Client: The target is leucyl/phenylalanyl-tRNA--protein transferase from Betaproteobacteria.

Target sequence: MMVPVLNPGDPFPPTTNALKDPDGLLAIGGDLSTDTLIRAYRLGIFPWFTQGQPILWWSPNPRLILYPKNLKISRSLRKILRKNTYHVTTNEAFISVVEKCGPKRHNENESWITDEMITAYEKLFGLGIAKSVETWLNGELVGGLYGVSMGGVFFGESMFSLAPDASKVALATYVDVLIKENVTLIDCQVYSAHLSSLGGEMVDRLIFEQMLTELIPALDTQEYKSIQL

Starting minibinder: MKIKEIIKKLMKRFPYYSEYFEEILKEAEKNGDDYKKVVKFAYRKYKNSKSRDAQIALVLFVVYMKRDPDYEDIDFDDFDFDDN

Predicted structure:
């Protein structure tokens, strides 16, 4: 097993070094600074760990992706969208969305989000890199999603639903925004039957990484702002 | 340091994985300082476990052994016999 332990600021190893068992484990440690997270996402590497674990970095193979243009909207979901029962906003309740995507009833064994990760995403949100989508019903936050936006890619981190189809409403509404902004790829990281049913597909990791290279231009503060805004 | 001491350090540092490290510690207690038997036990039990937590516990165990001067030159891939 050749999983390196990173010091803060260390470069990531090549993703071809990721383990097959557990699938995609690439590195341990490092840091959750904004710079490290940006470097990781650009390489198709993501943090996934829970309370009591060290920082764990992943690049699984294959990768689950969703093309915004290929989103499958069921007839029932389309009907809900036309009724305007829900109100959808962006970036209005980022921390609340992240917290509601965290662990629920059974406590924390299943939670991947920690206080340290919440703090890291809050910093990315302040820079305009992390985004949230909120689904409201009668003034209550009943669904949403959040992720990281870089160039033509949206890295979908998590979603939650407290009312029928509330997370799907958030996603379907946000996909229209993504298409208008020329975002052509949503990264879903790992297999999910839910996202697969919405049109997600598995792709070879090398192909996914080639897409990132093509869709995420060299970092430019001015170009970055126009894409993210 | 002794393999049992490495395992106890892991249990203190990563209490989330204590159930897995306790099983490895019990094996170490049976085999004294015979690290090969203990590592072989851990690979056999956790490498292909359906529990991702068990697989990560194995990774942490190997990482901490590899960082110790007494074990740094061991090729732990020699213990990965899980076929399919």
């Amino acid at each position: 097993m050749m999983v390196p332990v990173l010091n803060p600021g260390d470069p990531f190893p090549p993703t071809t070094n990721a383990l097959k068992d557990p699938d995609g484990l690439l590195a341990i440690g490092g840091d959750l600074s904004t710079d490290t997270l940006i470097r990781a996402y650009r390489l198709g590497i993501f943090p996934w760990f829970t309370q009591g674990q060290p920082i764990l970095w992943w690049s699984p193979n294959p990768r689950l992706i969703l093309y915004p243009k290929n989103l499958k909207i069921s007839r029932s979901l389309r009907k809900i969208l036309r009724k305007n029962t829900y109100h959808v906003t962006t970036n209005e309740a980022f921390i609340s969305v992240v917290e509601k995507c965290g662990p629920k009833r059974h406590n924390e064994n299943e939670s991947w989000i920690t206080d340290e990760m919440i703090t890291a995403y809050e910093k990315l949100f302040g820079l305009g890199i992390a985004k949230s989508v909120e689904t409201w019903l009668n003034g209550e936050l009943v669904g949403g999603l959040y992720g990281v936006s870089m160039g033509g890619v949206f890295f979908g981190e998590s979603m939650f639903s407290l009312a029928p189809d509330a997370s799907k409403v958030a996603l379907a509404t946000y996909v229209d925004v993504l298409i208008k902004e020329n975002v052509t790829l949503i990264d879903c990281q790992v297999y999910s039957a839910h996202l697969s049913s919405l049109g997600g597909e598995m792709v070879d990791r090398l192909i996914f990484e080639q897409m990132l290279t093509e869709l995420i231009p060299a970092l430019d503060t001015q170009e970055y702002k126009s894409i993210q805004l | 340091m002794k393999i049992k001491e490495i395992i106890k350090k892991l249990m203190k540092r990563f209490p989330y994985y204590s159930e897995y490290f306790e099983e490895i510690l019990k094996e170490a207690e049976k085999n004294g300082d015979d690290y090969k038997k203990v590592v072989k036990f851990a690979y056999r039990k956790y490498k292909n476990s359906k529990s991702r937590d068990a697989q990560i516990a194995l990774v942490l165990f190997v990482v901490y052994m590899k960082r110790d001067p007494d074990y740094e030159d061991i090729d732990f891939d020699d213990f990965d016999f899980d076929d399919n």

Consultant: All structures and binding effects here are computed estimates, untested by experiment.

Client: Does putting lysine in place of the binder's Asn48 and glutamine in place of Lys66 hurt binding? The starting design has no reliable pose to show their contacts.

Consultant: No, predicted binding improves greatly, making this variant the incumbent. Lys48 forms a salt bridge with target Asp21, and Gln66 rests against target Met2. Either could help settle the binder.

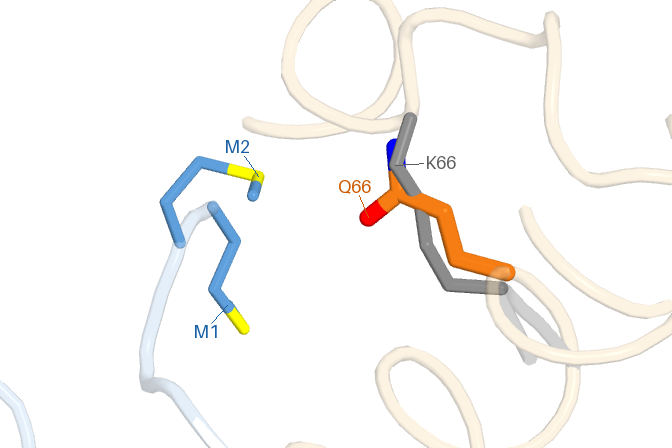
Glutamine in place of Lys66 near target Met1 and Met2, with the old side chain gray, the new one orange and target residues blue. Dashes in these pictures mark polar contacts in a single prediction; the text goes by what most predictions agree on, which may be fewer bonds.

Client: Suppose I introduce proline in place of Arg52 and methionine in place of Gln55. Arg52 touches target Pro22, Trp48 and Trp58, and Gln55 touches target Asp21 and Pro22. What happens?

Consultant: Predicted binding drops sharply, and no dependable pose remains. Proline may disturb helix 4, and it lacks arginine's reach across the tryptophan rings, though methionine could share the blame.

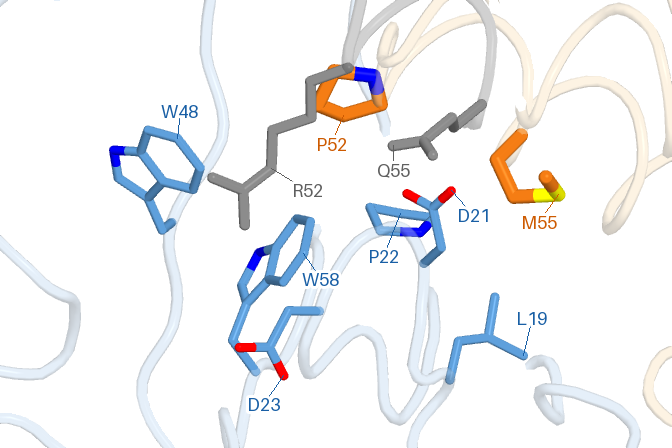
Proline in place of Arg52 and methionine in place of Gln55, near target Asp21, Pro22, Trp48 and Trp58.

Client: Is it bad news to put threonine in place of Val63, leucine in place of Arg67 and tyrosine in place of Asp83? Val63 grazes target Val3 and Val5, Arg67 leans on that Val5, and Asp83 has no lasting contact.

Consultant: No, modelled binding rises, and this becomes the incumbent. Thr63 hydrogen-bonds to the backbone of target Val3, Leu67 brushes target Val5, and Tyr83 stays unengaged. Binder Val59, Val62 and Tyr64 gain contacts with target Leu19, Met2 and Val5, respectively. Threonine plausibly helps by adding a hydroxyl while keeping valine's shape.

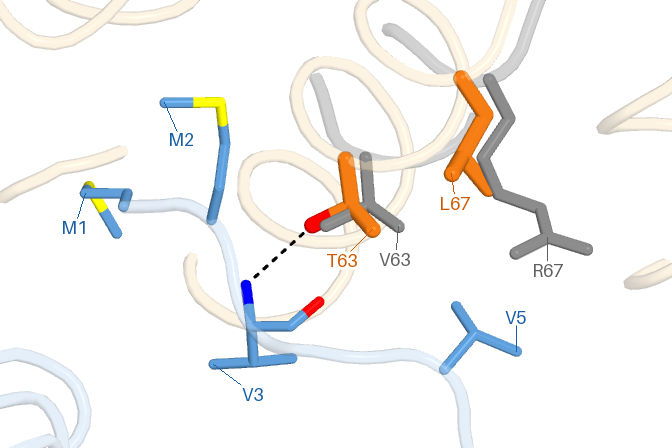
Threonine in place of Val63 and leucine in place of Arg67, near target Val3 and Val5.

Client: Do aspartate in place of Tyr43 and alanine in place of Lys47 hurt? Both old residues lie against target Met1, and Tyr43 hydrogen-bonds to its backbone.

Consultant: Yes, they hurt predicted binding. Asp43 makes no stable contact, Ala47 only skims target Asp21, and binder Leu58 and Val59 also lose target Met1. The shorter side chains probably dismantle the enclosure around that methionine.

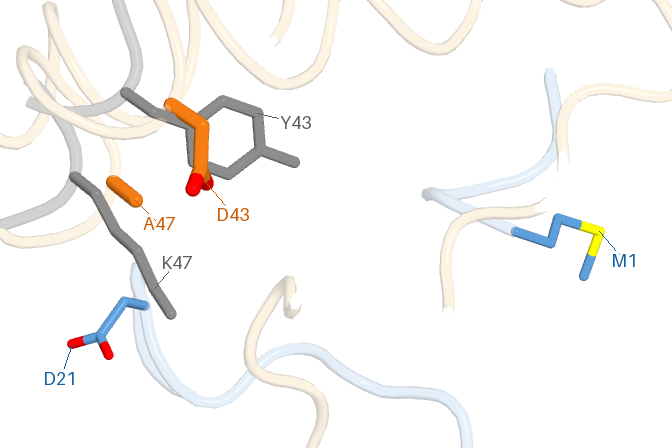
Aspartate in place of Tyr43 and alanine in place of Lys47, near target Met1 and Asp21.

Client: What happens with tyrosine in place of Phe14 and aspartate in place of Tyr16? In this binder loop, Phe14 meets target Pro54, while Tyr16 covers target Thr50, Gly52 and Gln53.

Consultant: Computed binding decreases steeply, with no trustworthy pose. A small, charged aspartate seems a poor replacement for a ring lying across the target's loop, although its effect isn't isolated.

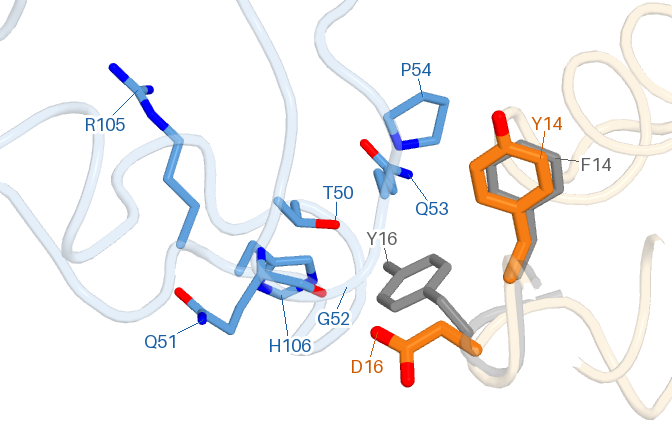
Tyrosine in place of Phe14 and aspartate in place of Tyr16, near target Thr50 through Pro54.

Client: Are histidine in place of Tyr16, tryptophan in place of Lys47 and lysine in place of Gln55 bad news? The old residues touch the target's Thr50–Gln53 loop, Met1 and Pro22, respectively.

Consultant: Yes, predicted binding suffers badly. His16 stays on that loop, hydrogen-bonding to the backbone of target Gln51, while Trp47 just grazes target Met2 and Asp21. Lys55 pairs with Asp21 as binder Lys48 loses it, so the salt bridge appears merely traded while a Met1 contact disappears.

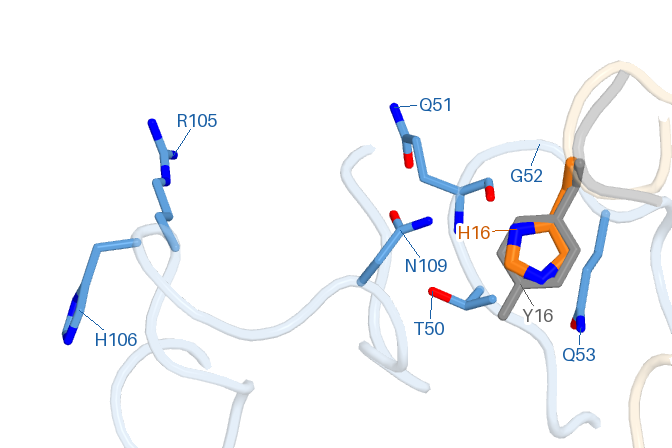
Histidine in place of Tyr16, near target Gln51, Gly52 and Gln53.

Client: Does it hurt to put histidine in place of Tyr64 and glutamate in place of Asp77? Tyr64 sits against target Val5, and Asp77 hydrogen-bonds to the backbone of target Met1.

Consultant: Yes, severely, in the prediction. His64 hardly reaches Val5, Glu77 touches target Met2 without the hydrogen bond, and binder Lys48 loses its salt bridge. The smaller ring and the longer acid may both fit poorly.

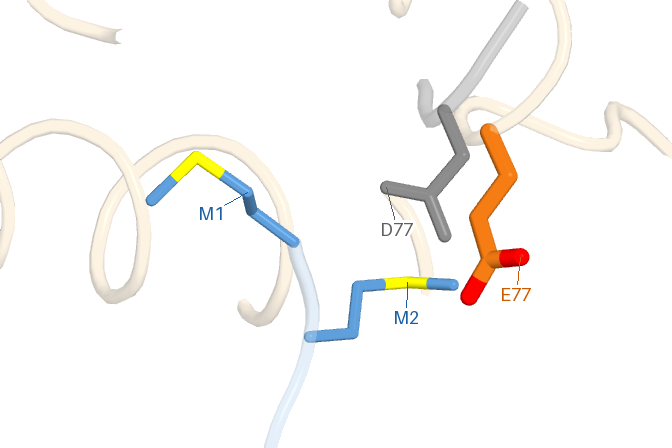
Glutamate in place of Asp77, near target Met1 and Met2.

Client: Say I introduce valine in place of Arg52 and phenylalanine in place of Ile56. Arg52 contacts target Pro22, Trp48 and Trp58, and Ile56 contacts target Leu56 and Trp58. What follows?

Consultant: Expected binding falls a long way, leaving no reliable pose. Valine may be too short to span the tryptophans, and phenylalanine too bulky against the target's strands.

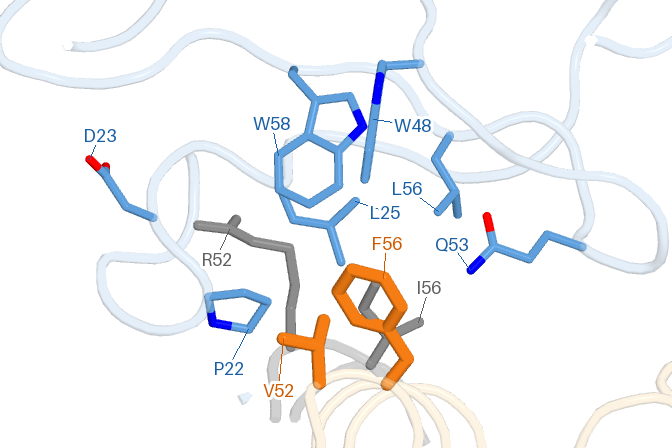
Valine in place of Arg52 and phenylalanine in place of Ile56, near target Trp48, Leu56 and Trp58.

Client: Is asparagine in place of Lys48, with isoleucine in place of Thr63, bad news? Lys48 pairs with target Asp21, and Thr63 bonds to the backbone of target Val3.

Consultant: Yes, modelled binding suffers greatly, and the pose becomes uncertain. Asparagine has no charge and isoleucine no hydroxyl, so two polar anchors presumably go at once.

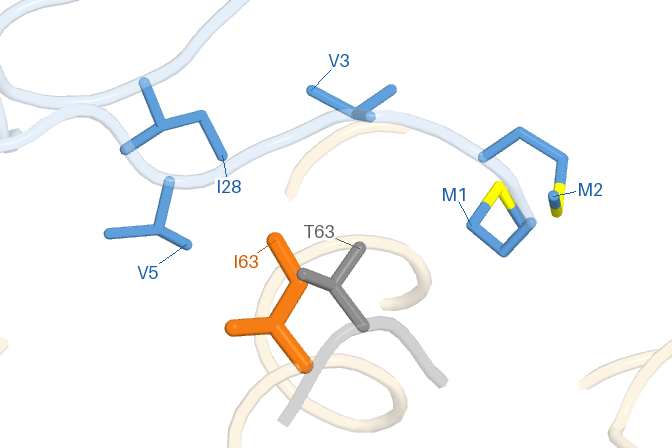
Isoleucine in place of Thr63, near target Val3, Val5 and Ile28.

Client: Do tryptophan in place of Tyr16 and alanine in place of Val62 hurt? Tyr16 lies along target Thr50, Gly52 and Gln53, and Val62 against target Met1 and Met2.

Consultant: Yes, predicted binding is much weaker. Trp16 contacts target Gln51 through Gln53 and His106, while Ala62 scarcely meets the methionines. Binder Ile56 loses target Leu56 and Trp58, suggesting that helix 4 sits less snugly.

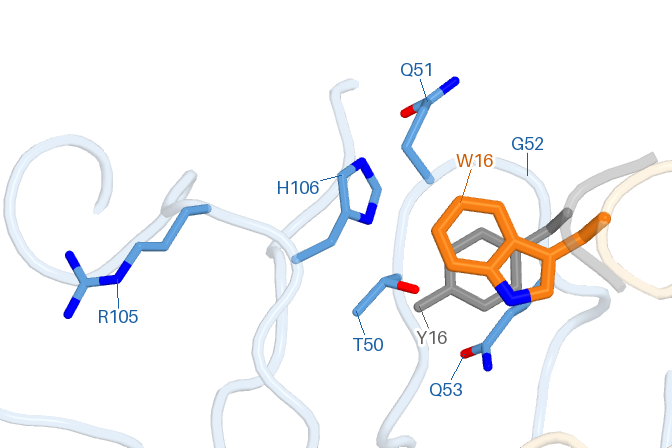
Tryptophan in place of Tyr16, near target Gln51, Gly52, Gln53 and His106.

Client: What if I introduce methionine in place of Asp53 and valine in place of Asp77? These aspartates hydrogen-bond to target Gln53 and the backbone of target Met1, respectively.

Consultant: Computed binding decreases sharply. Neither replacement holds a contact, and binder Tyr43 and Lys47 lose target Met1. The likely trouble is that hydrophobic side chains cannot replace those hydrogen bonds.

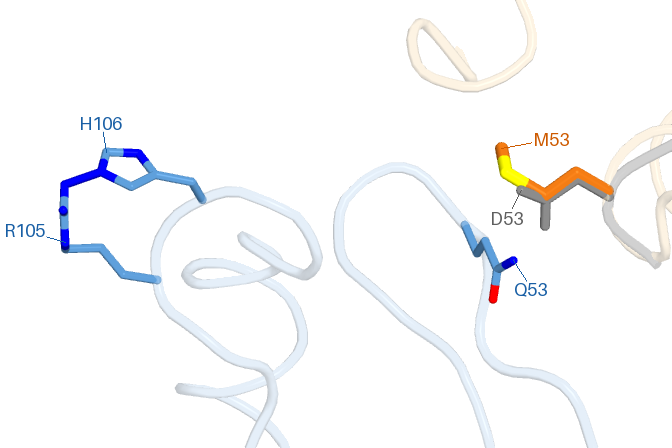
Methionine in place of Asp53, near target Gln53, Arg105 and His106.

Client: Is it bad news to have lysine in place of Arg13 and leucine in place of Val62? Arg13, in helix 1, has no regular target contact, while Val62 meets target Met1 and Met2.

Consultant: No, predicted binding rises, giving a new incumbent. Lys13 remains unengaged, Leu62 only brushes the methionines, and binder Ile56 loses target Leu56. The contacts don't explain this gain.

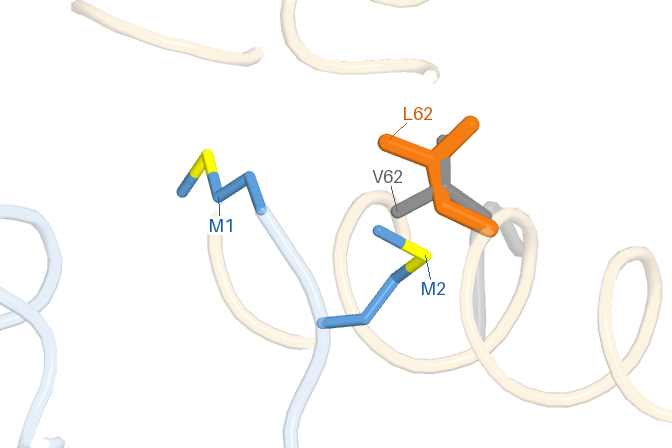
Leucine in place of Val62, near target Met1 and Met2.

Client: Does tyrosine in place of Phe14, with aspartate in place of Asn84, hurt? Phe14 rests on target Pro54, and Asn84 has no stable partner on the target.

Consultant: Yes, it hurts modelled binding. Tyr14 keeps the Pro54 contact and Asp84 gains none, so the cause is unclear.

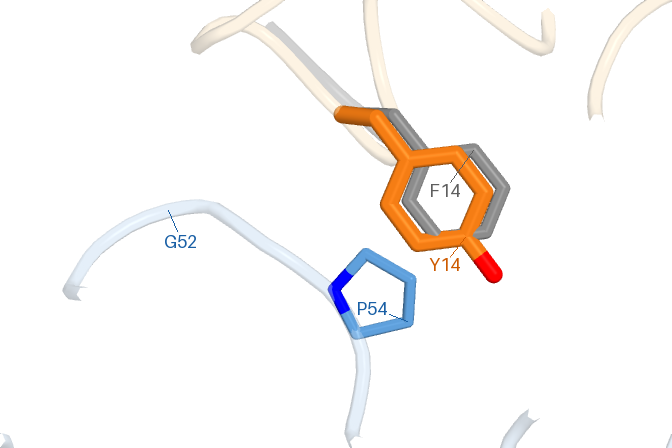
Tyrosine in place of Phe14, near target Gly52 and Pro54.

Client: Suppose I put lysine in place of Leu58 and tyrosine in place of Leu67. Leu58 presses on target Met1, and Leu67 skims target Val5. What happens?

Consultant: Predicted binding decreases. Tyr67 rests on Val5 and hydrogen-bonds to its backbone, and Lys58 pairs with target Asp21. However, binder Lys48 loses that salt bridge, and binder Lys47 and Val59 lose target Met1. Those losses probably outweigh the new bonds.

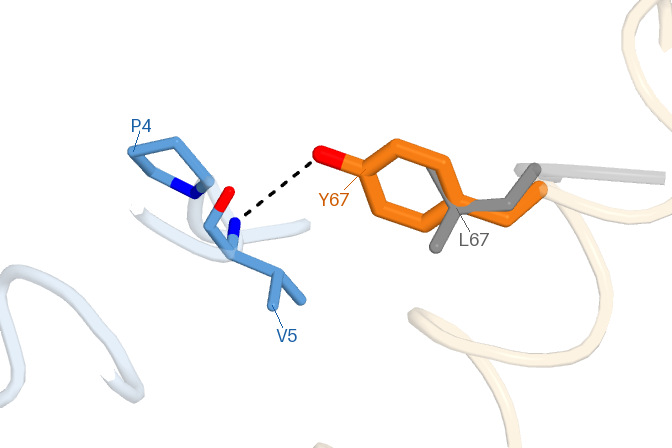
Tyrosine in place of Leu67, near target Pro4 and Val5.

Client: Are valine in place of Leu62, glutamate in place of Tyr64 and leucine in place of Asp82 bad news? Leu62 grazes target Met1 and Met2, Tyr64 covers target Val5, and Asp82 has no lasting contact.

Consultant: Yes, expected binding suffers heavily. Val62 meets Met2, but Glu64 and Leu82 hold no contact. Binder Thr63 loses its backbone bond, and binder Phe76 loses target Met2. A charge replacing the ring beside hydrophobic Val5 is the likeliest cause.

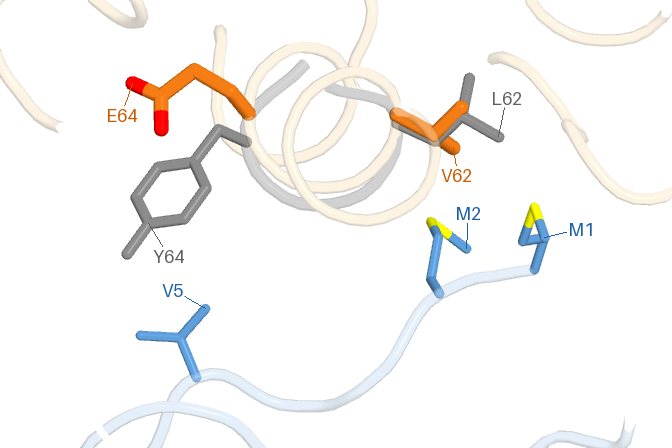
Valine in place of Leu62 and glutamate in place of Tyr64, near target Met1, Met2 and Val5.

Client: Do tyrosine in place of Phe14 and valine in place of Ile56 hurt? The old residues touch target Pro54 and Trp58, respectively.

Consultant: No, they help predicted binding, and this becomes the incumbent. Tyr14 contacts target Gln53 and Pro54, and Val56 reaches both target Leu56 and Trp58. Binder Tyr16 gains a backbone-to-backbone hydrogen bond with target Gly52, though binder Asp53 loses its bond to Gln53. Since Tyr14 also appears in two losing variants, the smaller valine may be what lets this region settle.

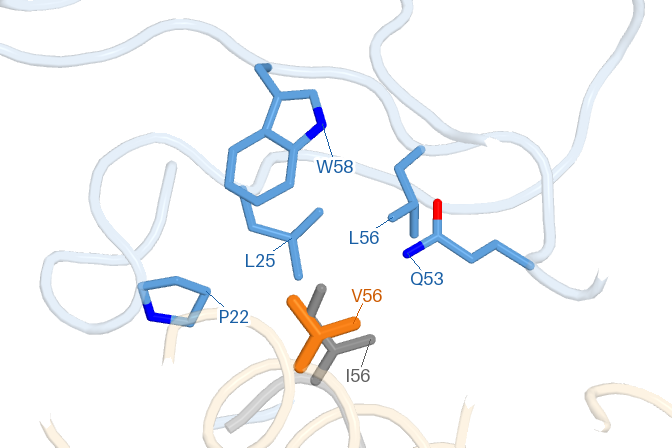
Valine in place of Ile56, near target Leu25, Leu56 and Trp58.

Client: What happens with leucine in place of Val59 and tryptophan in place of Phe76? Val59 nestles among target Met1, Val3, Leu19 and Leu25, and Phe76 touches target Met2.

Consultant: Computed binding stays about level, so the incumbent stands. Leu59 keeps only Leu19, Trp76 keeps Met2, and the pose shifts. A new hydrogen bond from binder Tyr46 to the backbone of target Asp21 may help offset losses that include binder Thr63's bond.

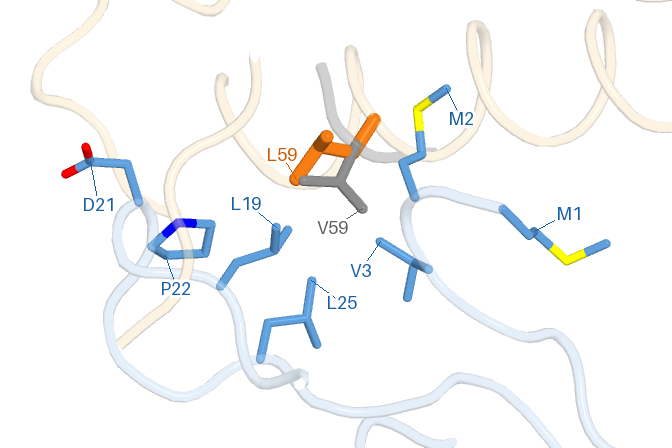
Leucine in place of Val59, near target Met1, Val3, Leu19 and Leu25.

Client: Is glutamine in place of Tyr14, with threonine in place of Tyr64, bad news? Tyr14 lies on target Gln53 and Pro54, and Tyr64 on target Val5.

Consultant: Yes, predicted binding suffers greatly. Gln14 keeps only Pro54, Thr64 disengages, and binder Tyr16 loses its backbone bond to target Gly52. Removing both rings probably loosens two separate patches.

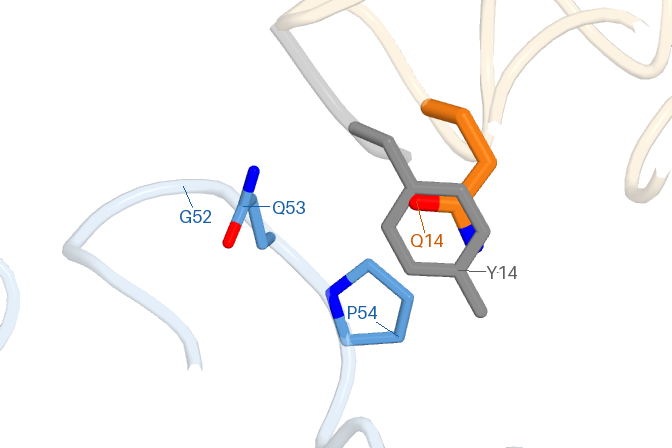
Glutamine in place of Tyr14, near target Gly52, Gln53 and Pro54.

Client: Which design is best overall?

Consultant: The incumbent, which has a confidently modelled interface and is predicted to bind far better than the start. It carries forward Lys13, Tyr14, Lys48, Val56, Leu62, Thr63, Gln66, Leu67 and Tyr83.

Final sequence: MKIKEIIKKLMKKYPYYSEYFEEILKEAEKNGDDYKKVVKFAYRKYKKSKSRDAQVALVLFLTYMQLDPDYEDIDFDDFDFDYN

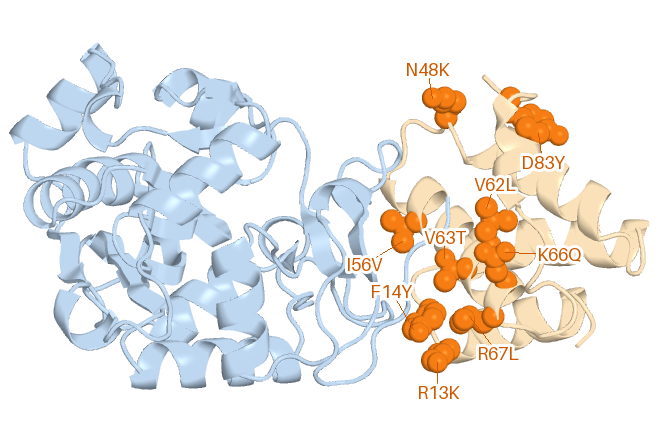
The whole final complex, with the target pale blue, the binder pale orange and side chains that differ from the start as orange spheres.

Client: What does this target want from a binder?

Consultant: Substitutions come in groups here, so individual roles are inferred. The predictions favor a helix with modestly sized hydrophobic side chains: Val56 against target Leu56 and Trp58, Val59 among target Val3, Leu19 and Leu25, and Leu60 against target Ile28 and Pro54. Binder Tyr43, Lys47, Leu58 and Leu62 surround target Met1, while binder Gln66 and Phe76 cover target Met2.

Around that core, they favor aromatic rings at binder positions 14 and 16 on the target's Thr50–Pro54 loop, Tyr64 on target Val5, and the long Arg52 across target Trp48 and Trp58. The preferred polar links run from Lys48 to target Asp21, Tyr17 to target Gln53, and Thr63 and Asp77 to the backbone of target Val3 and Met1.

The predictions argue against replacing binder Tyr16, Arg52, Tyr64 or Asp77, since every variant that does so fares far worse. They also disfavor uncovering target Met1 or adding lysines that compete for target Asp21, where a new salt bridge comes with the loss of the existing one.